Biochemist: Which surface of the target, a bacterial YdhR family protein, are we covering with this 75-residue minibinder?

The target sequence: MGGQKKAMWVLFKMEDMPSKEEMRKRFSNLYHIYRDHPAIDSKCWWVNEERLEWGAFYIFKSEELLEEYLESDLWVKEIPERWGVKPEVTIVDPGPILCKETVTAPENSWLT

The starting binder: SYSYDDLLDLMMEVAQEFMRRHRDQGLSFEERLAFFRDYAAGNPDVRAFLEAAPGLTPEDVDRAAENGLDSMFMP

Predicted complex (target, then binder):
Amino acid sequence: MGGQKKAMWVLFKMEDMPSKEEMRKRFSNLYHIYRDHPAIDSKCWWVNEERLEWGAFYIFKSEELLEEYLESDLWVKEIPERWGVKPEVTIVDPGPILCKETVTAPENSWLT
Amino acid sequence: SYSYDDLLDLMMEVAQEFMRRHRDQGLSFEERLAFFRDYAAGNPDVRAFLEAAPGLTPEDVDRAAENGLDSMFMP
Repeated sequence: MGGQKKAMWVLFKMEDMPSKEEMRKRFSNLYHIYRDHPAIDSKCWWVNEERLEWGAFYIFKSEELLEEYLESDLWVKEIPERWGVKPEVTIVDPGPILCKETVTAPENSWLT
Repeated sequence: SYSYDDLLDLMMEVAQEFMRRHRDQGLSFEERLAFFRDYAAGNPDVRAFLEAAPGLTPEDVDRAAENGLDSMFMP
């Protein structure tokens, strides 16, 4: 039940990336899908506008669920077909999480 | 007044519904985009929005539809 969680770090490198504000809107549009996703405990999208990179860090309830997610039509067909690039995926064992009370995580804004 | 950003927000919502109904069709993005443009043009909320926003051009509509559909392919 409190078994091993698994996490992944995902990176997209783009030749032409939407602005940071447009990316925030797209992440916010997807927020409830991931909030309600049965396999995922935690997710943080990120952007580096200067490097034209974006991605997310996910924590999955288990390795099996992470593997199933990566085998979904979204990952196997739709992402490669739309973007032409394969994102970098690094699978890791998540460690302890530190989140101080001074950190807010509102769903519709950048973390402040 | 109604802006491009407002249209984009609406198109992202319409794209969620579109993908929910038309997922698993084995289509390229260009084919999906063409079908999505027809789907969005028939959507009564989109039609009402565009009637209330005469300053948005057909190019704005095409761009918002593509960007709205793009949002569904971001993990």

Structural biologist: A mostly helical face, with some strand residues, mixing charged and hydrophobic side chains. Every structure and outcome here is a computed prediction, untested by experiment. Each mutant is made from and compared with the baseline, the best design so far.

Biochemist: Does the mutant with D to S at position 9, F to M at 73 and P to L at 75 hold the target more tightly?

Structural biologist: Seemingly not; its predicted grip loosens. Neither it nor the starting binder can be placed reliably on the target, so contacts cannot explain why.

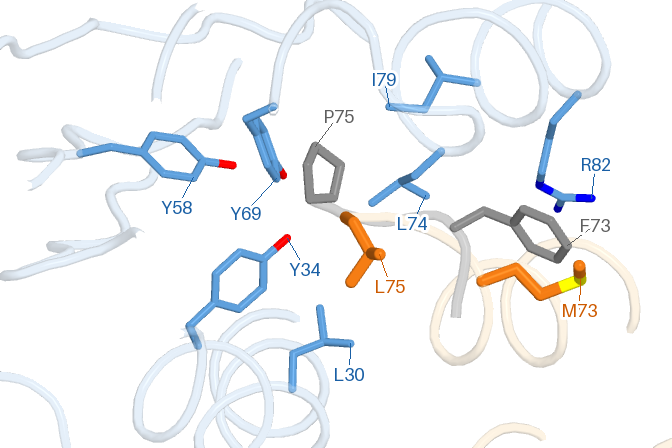
P to L at 75 and F to M at 73 near target Y34, L74 and R82, with old side chains gray, new ones orange and target residues blue. Dashes in these pictures mark polar contacts in a single prediction; a bond that most other predictions lack is treated as absent in the text.

Biochemist: Evaluate Q to E at position 16: better, worse or equivalent?

Structural biologist: Equivalent, as modelled. This helix 1 residue goes from uncertain placement to a hydrogen bond with target H32, but the baseline stands.

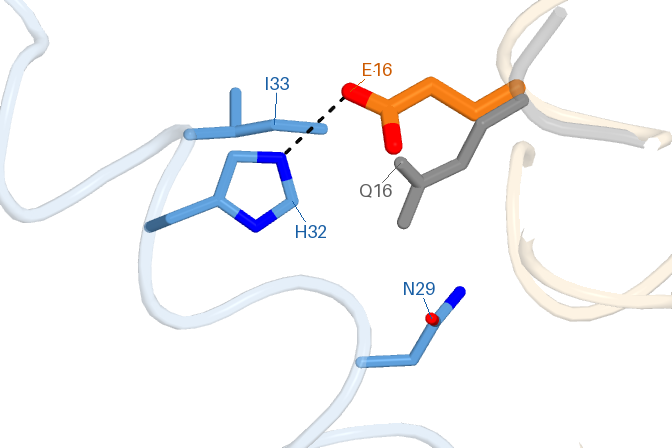
Q to E at 16, with target N29, H32 and I33.

Biochemist: My budget only covers improved binding. Does F to L at position 29 qualify?

Structural biologist: It qualifies; predicted binding goes up, making this the baseline. The binder now takes a definite position, with its helix 2 leucine against target R82. Perhaps the smaller side chain fits there more easily.

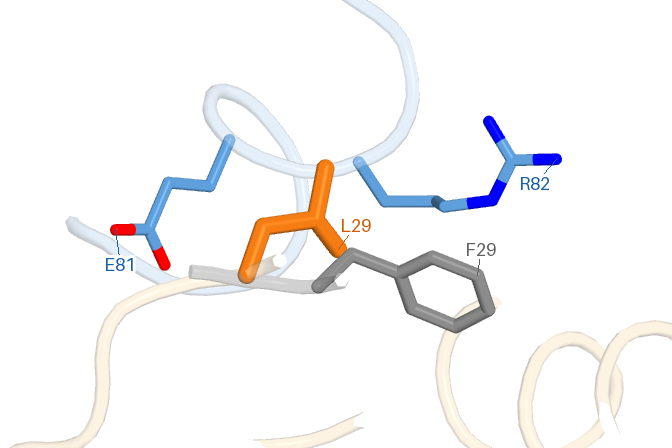
F to L at 29, with target E81 and R82.

Biochemist: What happens with M to R at position 74?

Structural biologist: Predicted binding decreases sharply. This methionine, in the binder's tail, nestles among target M23, R26, W54 and W83, its backbone hydrogen-bonding to target W45. Arginine leaves no reliable placement, probably because that largely hydrophobic pocket resists a charge.

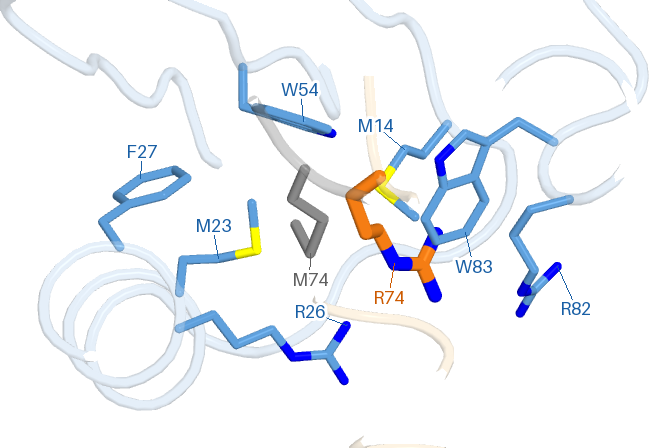
M to R at 74, overlaid on the baseline's pose, with target M23, R26, W54 and W83.

Biochemist: Would S to A at position 71 help or hurt?

Structural biologist: Hurt badly, by prediction. The helix 4 serine rests against target R26; with alanine, the binder's placement becomes uncertain. The hydroxyl may matter, though no hydrogen bond is evident.

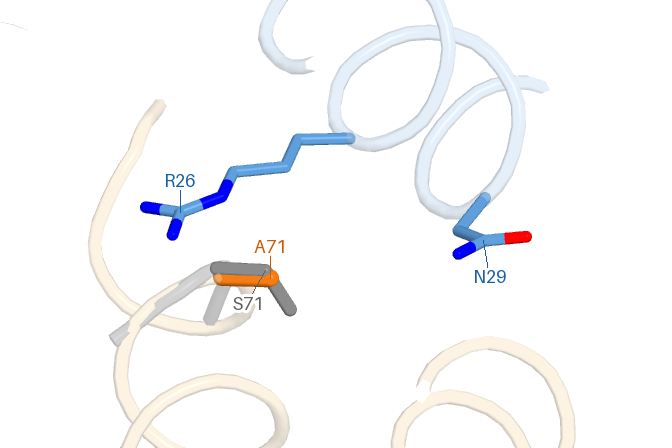
S to A at 71, with target R26 and N29.

Biochemist: Is M to L at position 19 worth synthesizing for tighter binding?

Structural biologist: No, it is expected to bind far worse. The helix 1 methionine only grazes target E78, yet leucine leaves no dependable complex. So slight a contact doesn't explain the loss.

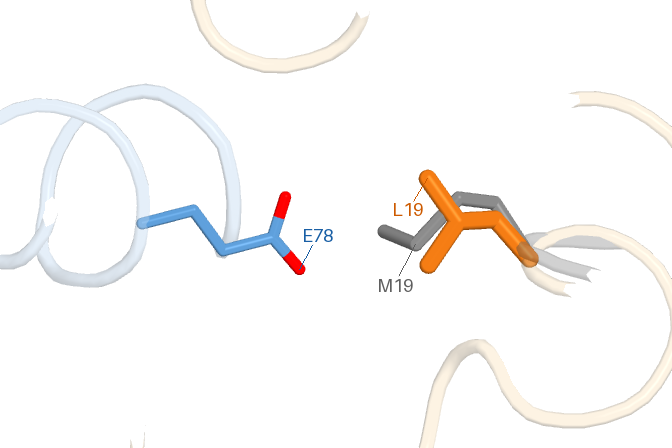
M to L at 19, overlaid on the baseline's pose, with target E78.

Biochemist: Does D to F at position 5 tighten the hold?

Structural biologist: Seemingly not; the modelled grip loosens. The helix 1 aspartate brushes target K25, while the mutant has no clear placement. An aromatic ring may suit this charged patch poorly.

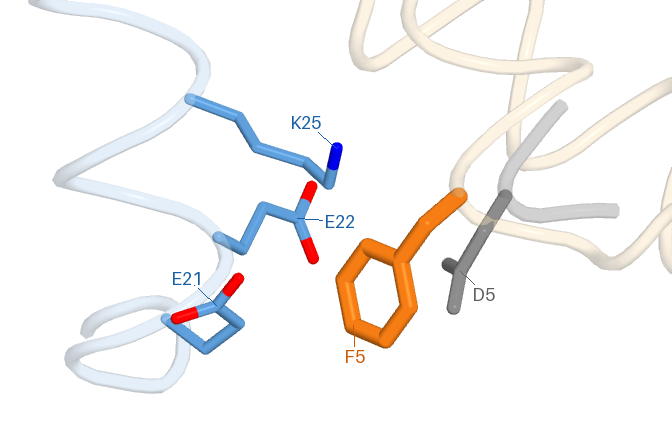
D to F at 5, with target E21, E22 and K25.

Biochemist: Is D to Y at position 24 better, worse or equivalent?

Structural biologist: A worse binder, as computed. The loop aspartate sits near the like-charged target D73, whereas tyrosine finds no lasting partner. Binder E66 gains a salt bridge to target R82, but binder R23 loses its bridge to target E78, which may outweigh any relief.

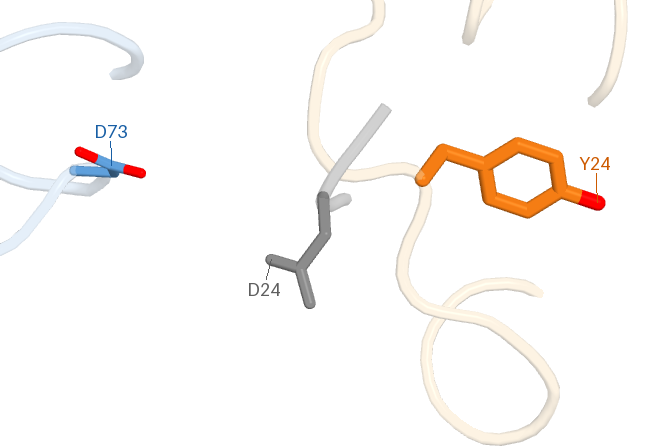
D to Y at 24, with target D73.

Biochemist: Does R to N at position 32 earn a place in the budget?

Structural biologist: It doesn't; predicted binding goes down. The helix 2 arginine forms a salt bridge with target E78, despite target K77 nearby. Asparagine, shorter and neutral, apparently cannot replace it. Contacts also shift in the tail, where binder M74 loses target W83.

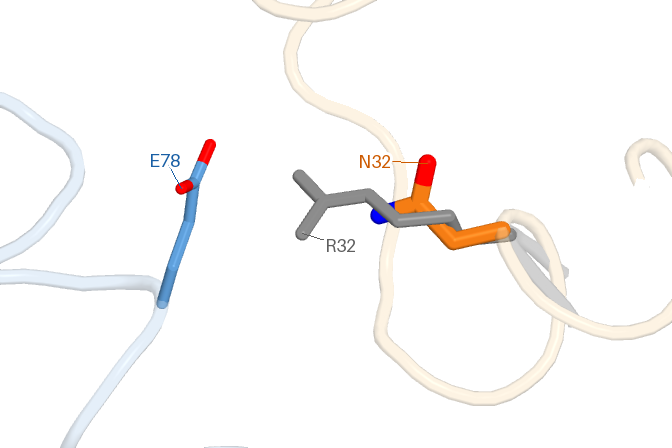
R to N at 32, with target E78.

Biochemist: What does M to L at position 74 do?

Structural biologist: Computed binding decreases steeply. Methionine's contacts with target M23, R26, W54 and W83 give way to an uncertain placement. Since leucine is also hydrophobic, the pocket seems to want methionine's flexible, unbranched shape too.

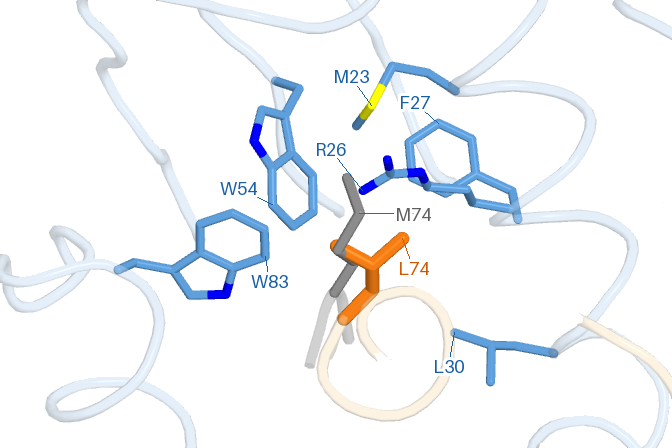
M to L at 74, with target M23, R26, W54 and W83.

Biochemist: Would P to K at position 75 help or hurt?

Structural biologist: Hurt greatly, in the model. The terminal proline lies against target F12, L74, W75 and I79. With lysine there is no trustworthy fit, plausibly because those hydrophobic residues offer its charge nothing.

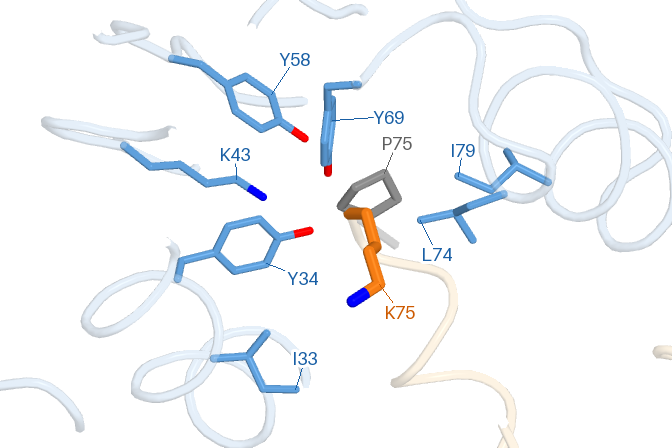
P to K at 75, with target Y34, K43, L74 and I79.

Biochemist: Is D to N at position 5 worth making?

Structural biologist: Probably not; predicted binding looks unchanged. Asparagine leans on target K25 more fully than aspartate does, so a small polar residue may suffice, charged or not. The baseline keeps aspartate.

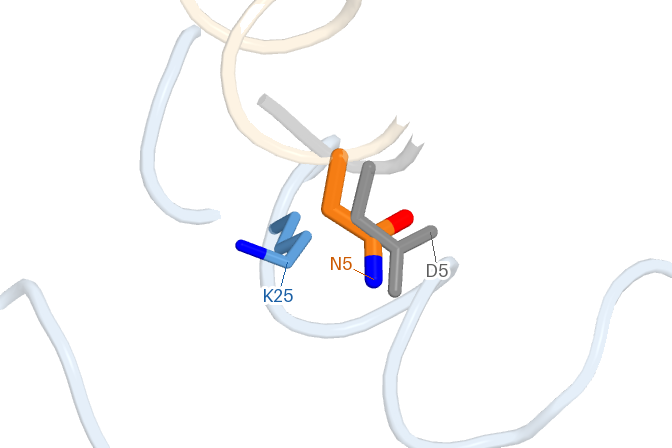
D to N at 5, with target K25.

Biochemist: Do Q to E at position 16 and S to T at 71 together strengthen the grip?

Structural biologist: Seemingly yes, by prediction, and both join the baseline. Binder residue 16 trades hydrogen bonds with target N29 for one with H32, plus contact with I33. Threonine keeps a hydroxyl, still meets target R26 and also reaches L30. Binder R32 switches its salt bridge from target E78 to E81. Neither edit is isolated on this baseline, so the gain belongs to the pair.

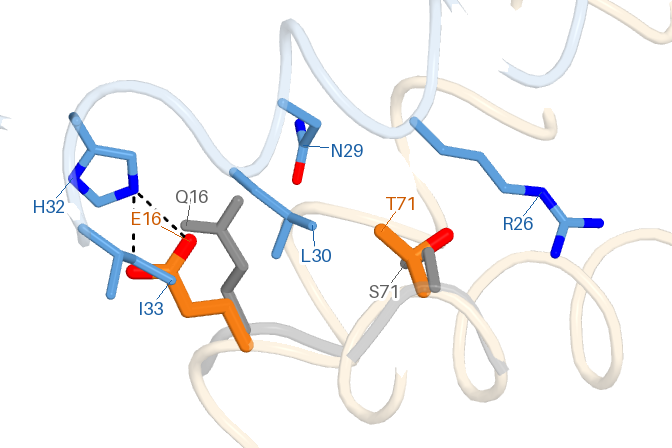
Q to E at 16 and S to T at 71, with target R26, L30, H32 and I33.

Biochemist: How does F to L at position 73 compare: better, worse or equivalent?

Structural biologist: Worse, as modelled. Leucine keeps this helix 4 position's contacts with target E78 and R82, and the backbone hydrogen bond to target W83, but loses the packing against that tryptophan. The larger aromatic ring probably supplies useful surface.

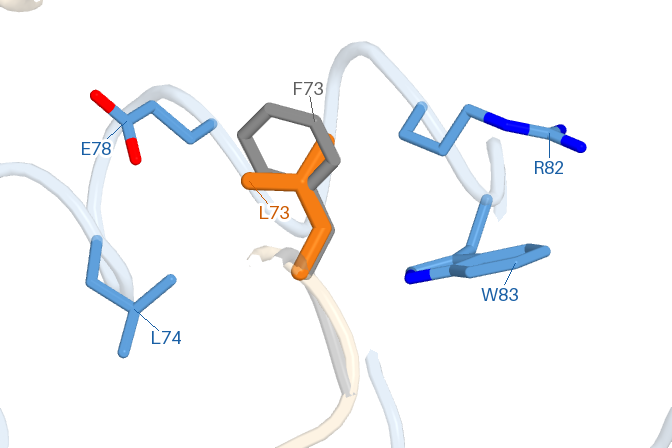
F to L at 73, with target E78, R82 and W83.

Biochemist: Does combining L to E at position 8, E to K at 13 and E to K at 66 qualify for the budget?

Structural biologist: It qualifies; computed binding goes up, and all three enter the baseline. Where the helix 1 leucine lies against target E22 and K25, glutamate forms a salt bridge with K25, despite E22's like charge. Binder D5 also bridges to that lysine, and binder D9 hydrogen-bonds to target N29. Binder residue 13 still only skims N29, while residue 66 goes from brushing target R82 to placing a like charge beside it. The network around K25 may explain the gain, but no edit is tested alone.

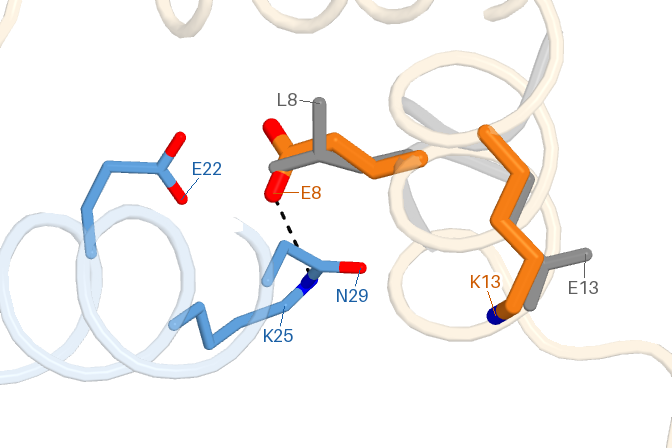
L to E at 8 and E to K at 13, with target E22, K25 and N29.

Biochemist: What happens with M to F at position 12?

Structural biologist: Predicted binding increases, and the baseline takes the edit. This helix 1 residue keeps touching target N29 and exchanges target R26 for L30, plausibly a better partner for a hydrophobic ring. Binder D5 loses its salt bridge to target K25 but stays against it.

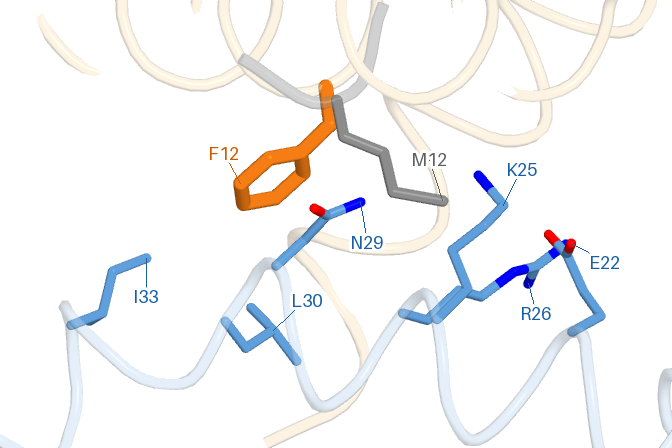
M to F at 12, with target R26, N29 and L30.

Biochemist: Would P to W at position 75 help or hurt?

Structural biologist: Hurt severely, by prediction. Tryptophan keeps target L74 but leaves F12, W75 and I79 for I33 and Y34, with a backbone hydrogen bond to target Y58. It may be too bulky for proline's niche.

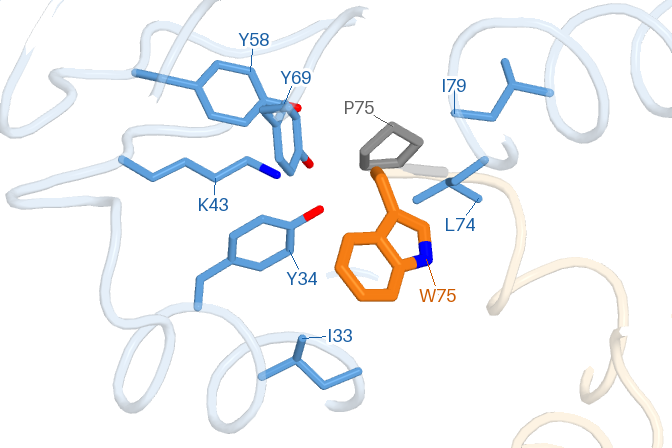
P to W at 75, with target I33, Y34, Y58 and L74.

Biochemist: Is P to F at position 75 worth synthesizing?

Structural biologist: Probably not; modelled binding looks unchanged, so proline stays. Phenylalanine retains target F12, W75 and I79 and reaches others, including V10, W54 and Y58. However, binder N67 and D70 lose packing against target R26 and R82 respectively, and binder E16 loses target I33, perhaps cancelling the gain.

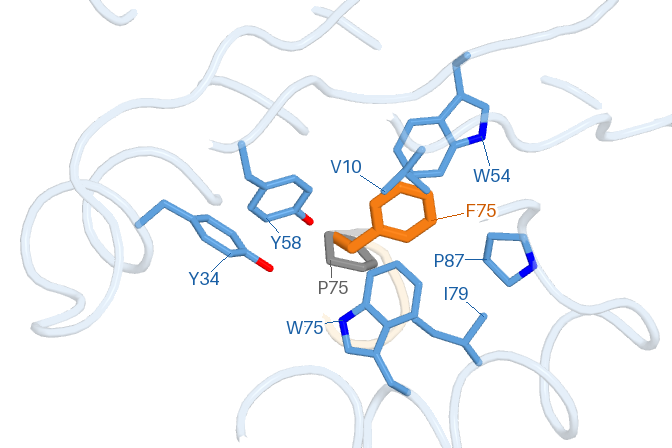
P to F at 75, with target V10, W54, Y58, W75 and I79.

Biochemist: Does M to F at position 74 give a tighter hold?

Structural biologist: Seemingly not; the predicted grip loosens. Phenylalanine touches the same target residues, M23, R26, W54 and W83, but binder N67 and D70 lose packing against target R26 and W83 respectively. The rigid ring may nudge helix 4 aside.

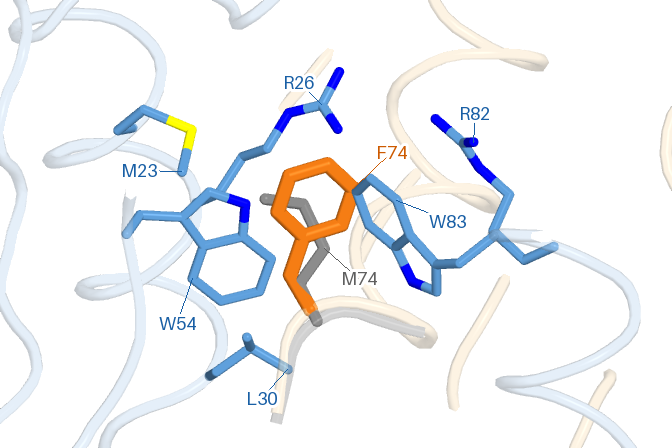
M to F at 74, with target M23, R26, W54 and W83.

Biochemist: Which design is best overall?

Structural biologist: The one carrying L to E at position 8, M to F at 12, E to K at 13, Q to E at 16, F to L at 29, E to K at 66 and S to T at 71. It is predicted to bind far better than the start, with a confidently modelled interface.

Its sequence: SYSYDDLEDLMFKVAEEFMRRHRDQGLSLEERLAFFRDYAAGNPDVRAFLEAAPGLTPEDVDRAAKNGLDTMFMP

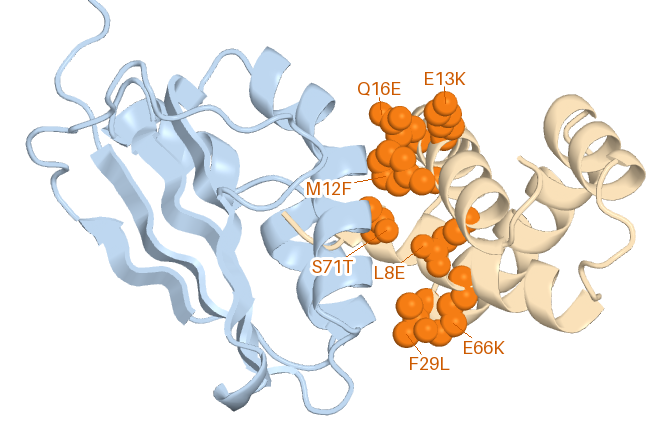
The final complex, target pale blue and binder pale orange, with side chains that differ from the start as orange spheres.

Biochemist: So what does this target want from a binder?

Structural biologist: The predictions favor a closely fitted hydrophobic end: an aromatic ring at binder position 73 against target W83, flexible methionine at 74 among target M23, R26, W54 and W83, and proline or phenylalanine at 75 against target F12, W75 and I79. They also favor phenylalanine at 12 and threonine at 71 beside target L30, and leucine at 29 against target R82.

Around these, they favor polar partners: acids at binder positions 8 and 9 for target K25 and at 70 for target R82, hydrogen-bonding residues at 16 and 67 for target H32 and R26, and arginines at 23 and 32 toward the target's glutamates.

They disfavor arginine, leucine or phenylalanine at binder position 74, lysine or tryptophan at 75, leucine at 19 or 73, alanine at 71, asparagine at 32, and aromatic rings at the charged margins, positions 5 and 24.